User: The target is a type II toxin-antitoxin system VapC family toxin from an Alphaproteobacteria bacterium.

Target sequence: MRLLVDTHALLWWLTDNPRLSYAAEAAIADPDNDVFVSACIGYEIAYKQRLGRLPALPESLTRRLEREGIGAMPVSLGHALAAAALPGPHRDPWDRIMMAQALAEHCHVVTVDRVFADYNVPVLW

Starting nanobody, numbered sequentially along its chain: QVQLVESGGGLVQAGGSLRLSCAASGFTVSGSNAYWYRQAPGKEREWVAAIKGEEGTIEYADSVKGRFTISRDNAKNTVYLQMNSLKPEDTAVYYCYVKKGDQYWGQGTQVTVSA

In silico complex, binder last:
Amino acid sequence: MRLLVDTHALLWWLTDNPRLSYAAEAAIADPDNDVFVSACIGYEIAYKQRLGRLPALPESLTRRLEREGIGAMPVSLGHALAAAALPGPHRDPWDRIMMAQALAEHCHVVTVDRVFADYNVPVLW
Amino acid sequence: QVQLVESGGGLVQAGGSLRLSCAASGFTVSGSNAYWYRQAPGKEREWVAAIKGEEGTIEYADSVKGRFTISRDNAKNTVYLQMNSLKPEDTAVYYCYVKKGDQYWGQGTQVTVSA
Repeated sequence: MRLLVDTHALLWWLTDNPRLSYAAEAAIADPDNDVFVSACIGYEIAYKQRLGRLPALPESLTRRLEREGIGAMPVSLGHALAAAALPGPHRDPWDRIMMAQALAEHCHVVTVDRVFADYNVPVLW
Repeated sequence: QVQLVESGGGLVQAGGSLRLSCAASGFTVSGSNAYWYRQAPGKEREWVAAIKGEEGTIEYADSVKGRFTISRDNAKNTVYLQMNSLKPEDTAVYYCYVKKGDQYWGQGTQVTVSA
């Protein structure tokens, strides 16, 4: 199964936060799954950390993802254009990019946010 | 050397009981998030029970609530799953999973419940 992990789920995974669902925990930990994060959430995390709105991690995000075997999925122009074209009113650009990437790259999104299902994106929680 | 070793699986008749053990070495289970998962043939791995954090907050899947009990013995560095009133539907490989910064899986123990 191909998984695209959203910002909150990734942060909860990295910090052992019990808010991560048991299904998400098992899926990310399963060696038979291919686990990715979008490059766009790297920007979101780093920017919020710079503003003091998210805690610093003990090691760099890049090193931690490499050690955990989590791939970084680049945002292509095709992904960005598809995100803008998604039908529906959701305004968060990071969510829209992830929706478009998940559809194009055949991923389930690991997220607590039900809005992804409203855009016919498979969700795991 | 870091590892989790499950034991206590086997064949049991419906209505019977088994106690699974998950012994940790190379790290301590105290303060960890510890889980039992199971996987039946042809199915995805599903969560069964958890005991989380220093306080030991416990949760169960609805399918096992009232029948299974998770516990953690910090002095023995071991997580347990007491399984009572077993049903054929409980037949699976049971995995111990512990997260404490890093993640650790056991190799699994087979539980088979005959009608």

Advisor: Every structure and effect described here is computed by a prediction model, not measured.

User: The first candidate is E59I in the binder's CDR2. Should I worry about binding?

Advisor: Yes, binding is predicted to worsen. E59 hydrogen-bonds to the target's Y22 and rests against it, whereas with isoleucine the binder cannot be placed reliably. Losing a polar group beside that tyrosine may be the cost. The starting design remains the current lead.

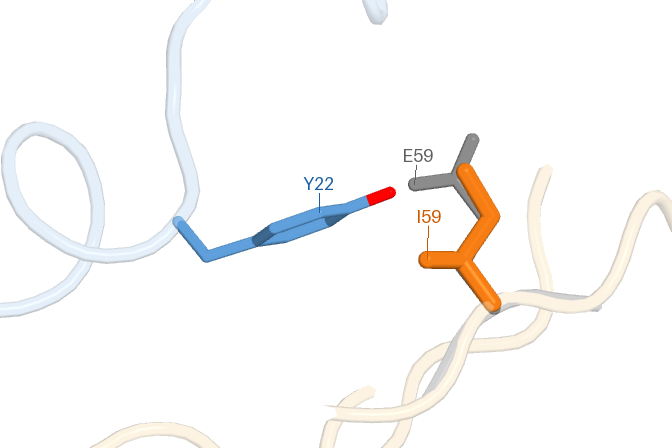
E59I overlaid on the earlier design's pose near target Y22, with the old side chain gray, the new one orange and the target blue. Each close-up shows one of several predicted models, with close polar atoms joined by dashes; the text goes by what most predictions agree on, which may be fewer bonds.

User: Does T57S, also in CDR2, leave affinity intact?

Advisor: Predicted affinity actually increases. T57 has no consistent target contact, while S57 hydrogen-bonds through its backbone to target Y22. Elsewhere, binder N33 settles against target E25, and binder G101 loses a backbone hydrogen bond to target R64. Removing threonine's methyl group may let the backbone approach Y22 more easily. This candidate becomes the current lead.

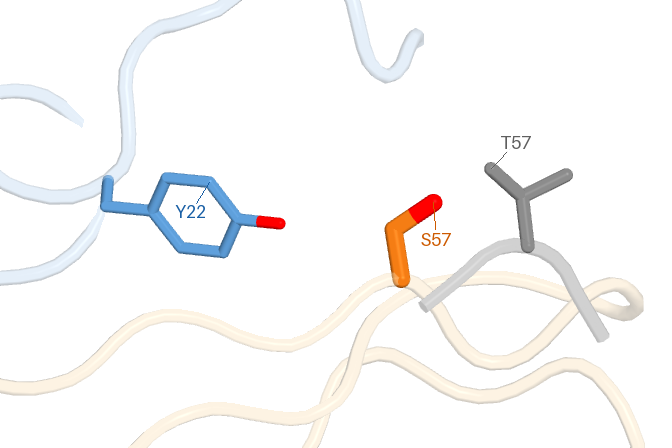
T57S shown with target Y22.

User: Would N33H in CDR1 help or hurt the interaction?

Advisor: It should help a great deal. In the current lead, N33 touches and hydrogen-bonds to target E25. Histidine keeps both contacts, and also lies against target D16 and hydrogen-bonds to its backbone. The larger polar ring seems well sized to bridge these two acidic residues. N33H is carried forward with T57S.

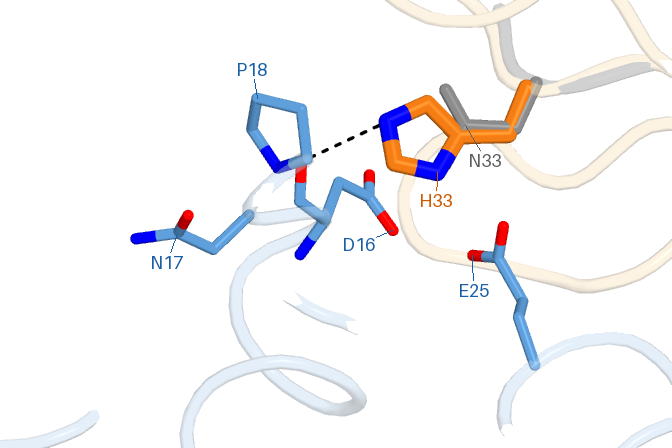
N33H among target D16, N17, P18 and E25.

User: Is binding lower or higher after D102E in CDR3?

Advisor: Neither; it is predicted to be essentially the same. Both aspartate and glutamate form a salt bridge with target R67, whose flexible side chain probably accommodates the extra length. The current lead keeps D102.

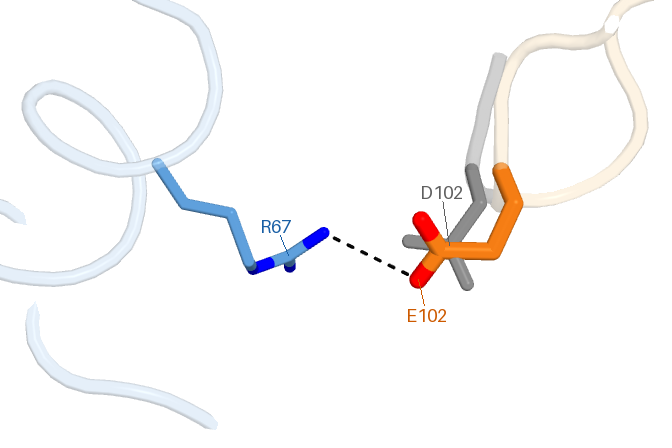
D102E beside target R67.

User: Should I be concerned about Y35M in CDR1?

Advisor: Yes, binding is predicted to worsen sharply. Y35 lies against target Y22, E25 and A26, and hydrogen-bonds to E25 and the backbone of Y22. Methionine still touches E25 and A26, but loses Y22 and both hydrogen bonds. This target helix appears to need the ring and hydroxyl that tyrosine supplies, so Y35 stays.

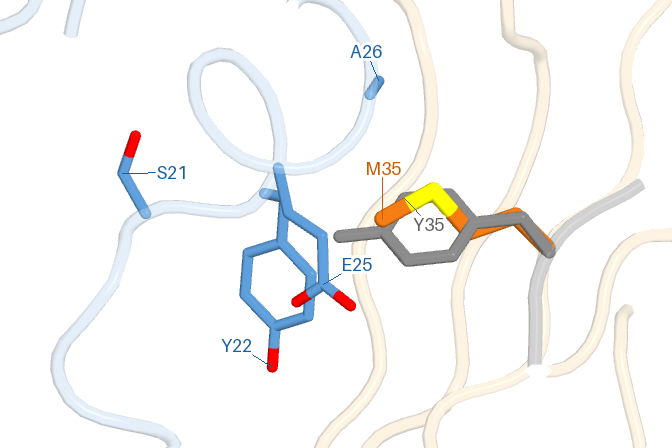
Y35M with target S21, Y22, E25 and A26.

User: Does K99S in CDR3 preserve affinity?

Advisor: No, predicted affinity drops steeply. K99 forms a salt bridge with target D16, runs along target W13 and hydrogen-bonds to its backbone. The serine candidate has no dependable pose. Serine is probably too short to replace those contacts, which seem to outweigh lysine's closeness to the positive target R64. K99 is retained.

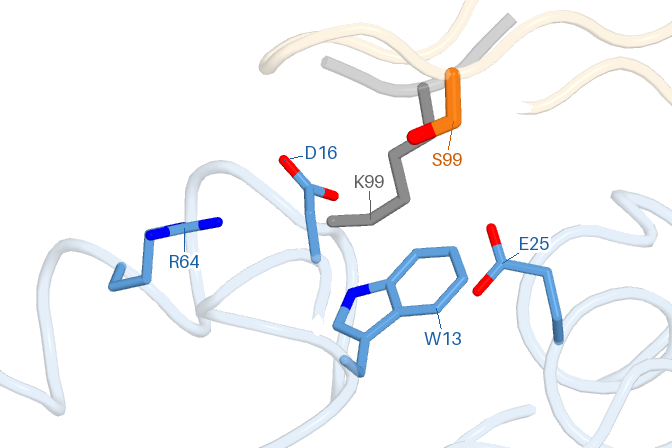
K99S with target W13, D16, E25 and R64.

User: Would E59F in CDR2 help or hurt?

Advisor: It is expected to hurt badly. Both side chains rest against target Y22, but with phenylalanine, binder A50 loses its contact with Y22 and binder S57 loses its backbone hydrogen bond there. Binder Q39 and R45 gain hydrogen bonds to target D32, apparently without compensating. The bulky ring may crowd its neighbors, and it is not adopted.

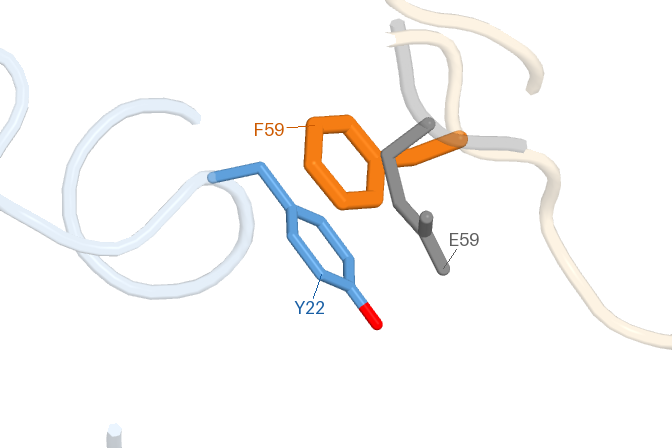
E59F beside target Y22.

User: Is binding lower or higher with Y35E?

Advisor: Much lower, according to the prediction, and no reliable pose emerges. Glutamate removes the CDR1 ring that covers target Y22, E25 and A26, and would put a negative charge near E25. Repulsion may add to the damage, though Y35M suggests that losing tyrosine is costly enough. The current lead is unchanged.

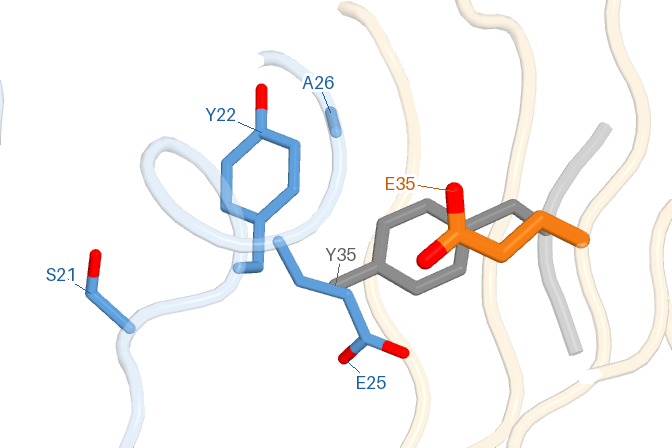
Y35E with target S21, Y22, E25 and A26.

User: Is H33P in CDR1 anything to worry about?

Advisor: Yes, modelled binding is far weaker, and the binder's placement becomes uncertain. Proline cannot reproduce histidine's hydrogen bonds to target E25 and the D16 backbone, and its rigid ring may also distort the loop. H33 stays.

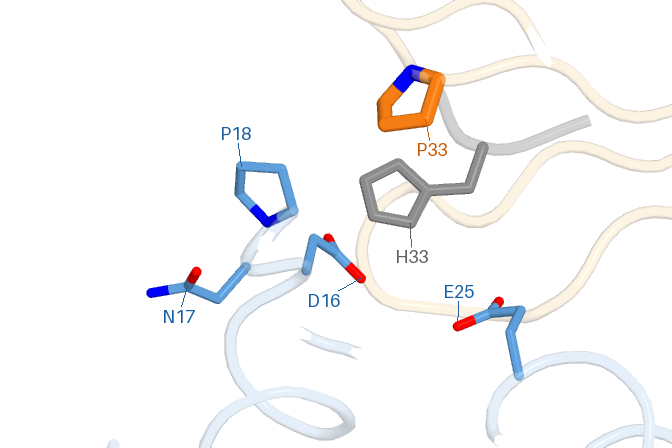
H33P among target D16, N17, P18 and E25.

User: Does G101D in CDR3 leave affinity intact?

Advisor: No, computed affinity drops. In the current lead, the G101 backbone hydrogen-bonds to target D16 and, once again, target R64. Aspartate keeps the first bond and trades the second for a salt bridge with R64. The contacts alone do not explain the decline; perhaps the loop needs glycine's flexibility, or D16 repels the new charge. G101 is kept.

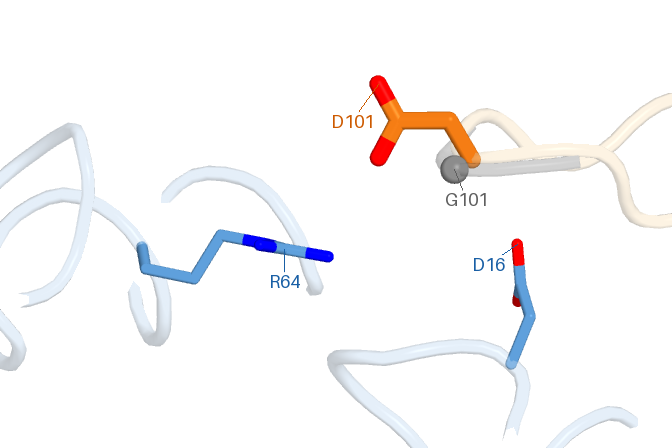
G101D with target D16 and R64.

User: Would K52Y in CDR2 help or hurt the interaction?

Advisor: It is predicted to hurt severely. K52 touches target P18 and Y22, hydrogen-bonds to the backbone of target L20 and forms a salt bridge with target E25. Tyrosine yields no trustworthy pose. A stiff, neutral ring probably fits poorly where a flexible, positive side chain reaches both a backbone oxygen and an acid. The substitution is dropped.

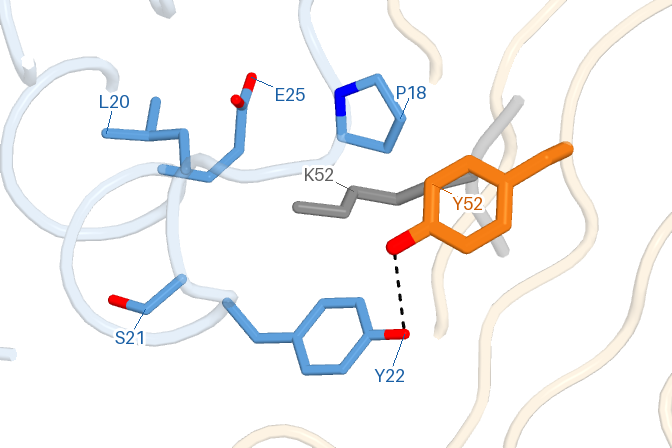
K52Y with target P18, L20, S21, Y22 and E25.

User: Is binding lower or higher after E59S?

Advisor: Neither; the prediction is about level. In the current lead, E59 simply leans on target Y22, and serine does likewise. The negative charge therefore looks dispensable. Together with E59I and E59F, this suggests that polar side chains suit the spot better than bulky hydrophobic ones. The current lead keeps E59.

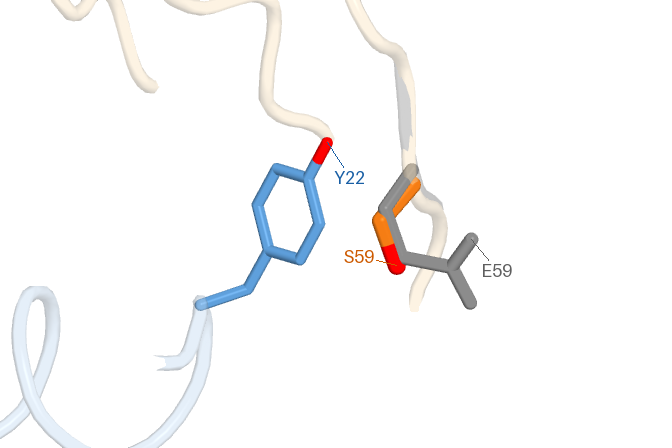
E59S beside target Y22.

User: Should I worry about Y97P, at the base of CDR3?

Advisor: Yes, predicted binding falls a long way. Y97 rests on target A29, and the proline candidate cannot be docked with confidence. Proline removes the aromatic surface and may also disturb the strand leading into CDR3. Y97 stays.

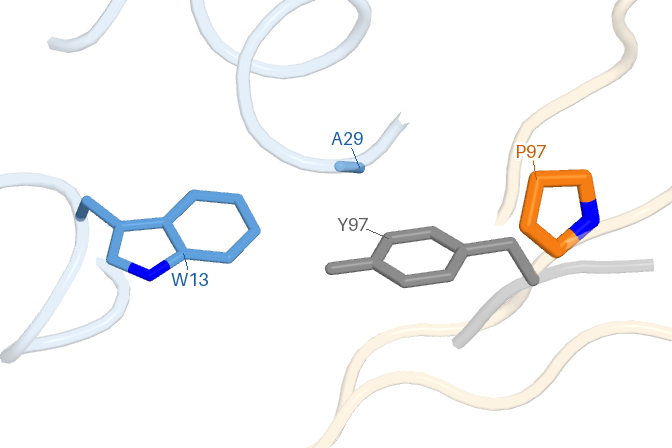
Y97P with target W13 and A29.

User: Is affinity preserved with Q103R in CDR3?

Advisor: No, modelled affinity drops sharply. Q103 lies against target W13. Arginine keeps that contact and adds a hydrogen bond to the W13 backbone and a salt bridge with target D16, but sits near the positive target R64.

The pose also shifts. Binder Y37 and E59 gain hydrogen bonds to target Y22, and binder Y97 gains one to target E25, while binder H33 loses its hold on E25 and its bond to the D16 backbone. That disruption, with the charge repulsion, plausibly outweighs the gains. Q103 is retained.

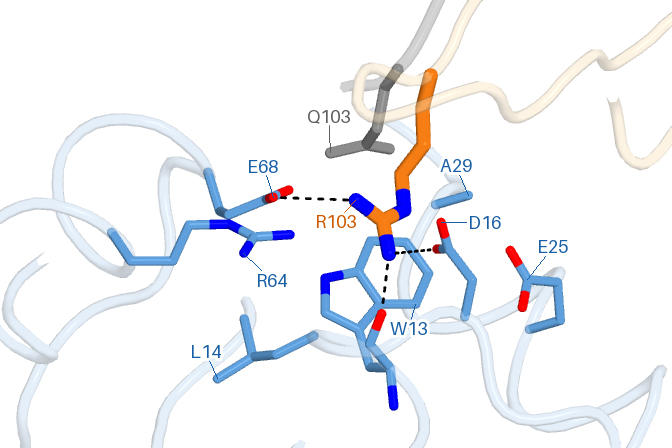
Q103R with target W13, L14, D16, E25, A29, R64 and E68.

User: Would H33T help or hurt?

Advisor: It should hurt considerably. Where histidine spans target D16 and E25, threonine only grazes E25. It can form hydrogen bonds in principle, so the likely problem is its short reach from CDR1. The current lead keeps H33.

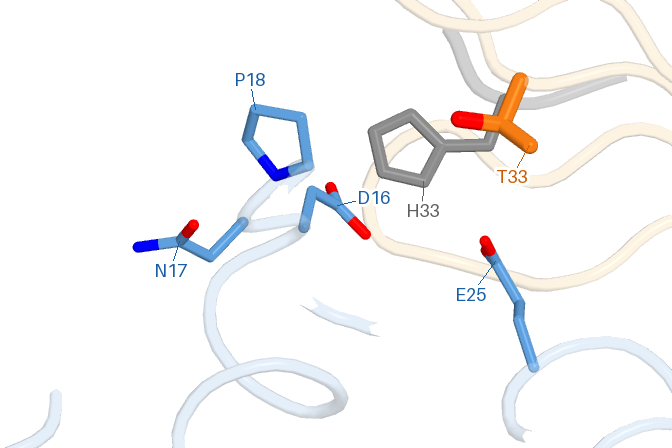
H33T among target D16, N17, P18 and E25.

User: Is binding lower or higher following Y97D?

Advisor: Far lower in the prediction, with no settled pose. A short, charged aspartate is probably a poor replacement for a ring lying on the methyl group of target A29. Since proline also fares badly, loss of the tyrosine itself may explain both results. Y97 remains.

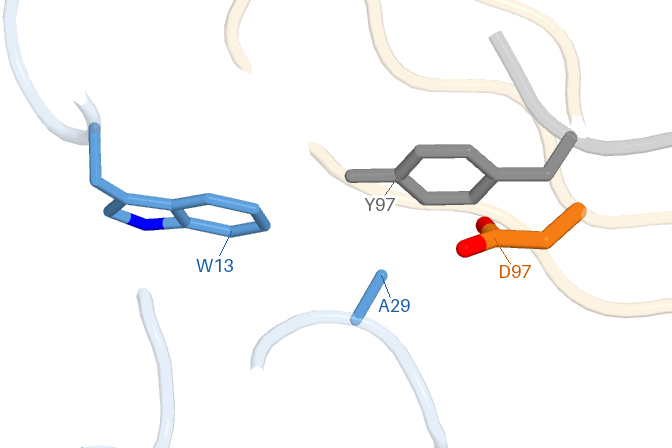
Y97D with target W13 and A29.

User: Should I be concerned about K52R in CDR2?

Advisor: No, it is predicted to enhance binding. Arginine preserves lysine's salt bridge with target E25, contact with target Y22 and hydrogen bond to the target L20 backbone. At target P18, a backbone hydrogen bond replaces simple packing. Its broad guanidinium group likely serves several oxygen atoms at once while keeping the positive charge. K52R joins the current lead.

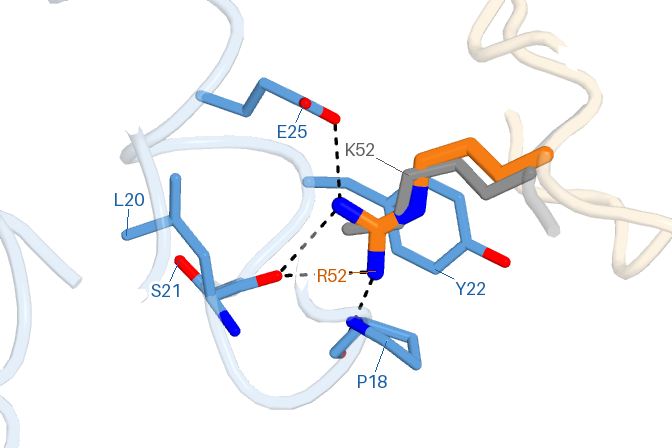
K52R with target P18, L20, S21, Y22 and E25.

User: Does I58M in CDR2 leave affinity intact?

Advisor: Yes, predicted affinity is about the same. Either side chain only brushes target Y22, which suggests a peripheral position. Binder W47 loses contact with target A23 at little apparent cost. The current lead keeps I58.

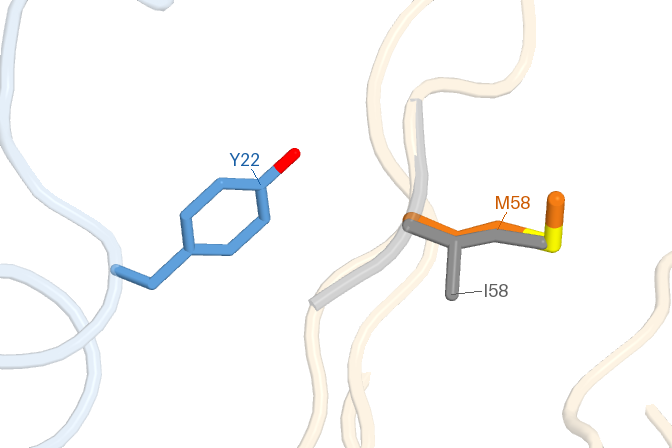
I58M near target Y22.

User: Which design comes out best overall?

Advisor: The one carrying N33H/K52R/T57S. It is predicted to bind far better than the starting nanobody, and its interface is modelled with confidence.

Final sequence: QVQLVESGGGLVQAGGSLRLSCAASGFTVSGSHAYWYRQAPGKEREWVAAIRGEEGSIEYADSVKGRFTISRDNAKNTVYLQMNSLKPEDTAVYYCYVKKGDQYWGQGTQVTVSA

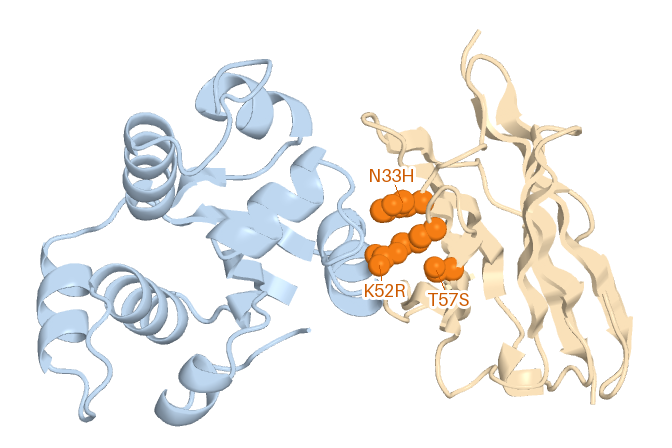
The final complex, with the target pale blue, the binder pale orange and the N33H/K52R/T57S side chains as orange spheres.

User: What does this target want from a binder?

Advisor: The predictions favor hydrogen-bond donors and well-placed positive charges around the target's D16 and E25, with close packing on its W13, Y22, A26 and A29. On the binder, that means histidine at 33 to bridge the two acids, tyrosine at 35 to cover and hydrogen-bond to the helix, and tyrosine at 97 against A29. Long, positive side chains suit 52 and 99, with arginine preferred at 52.

Small residues are favored at binder positions 57 and 101, where serine and glycine make contact through the backbone. There is some latitude elsewhere: 58 accepts methionine, 59 accepts serine, and 102 pairs with target R67 using either acid.

The predictions argue against shortening the side chains at 33 and 99, replacing the tyrosines at 35 and 97, or putting a neutral ring at 52 or hydrophobic bulk at 59. They also disfavor aspartate at 101 and arginine at 103, where a new salt bridge comes at the expense of existing hydrogen bonds.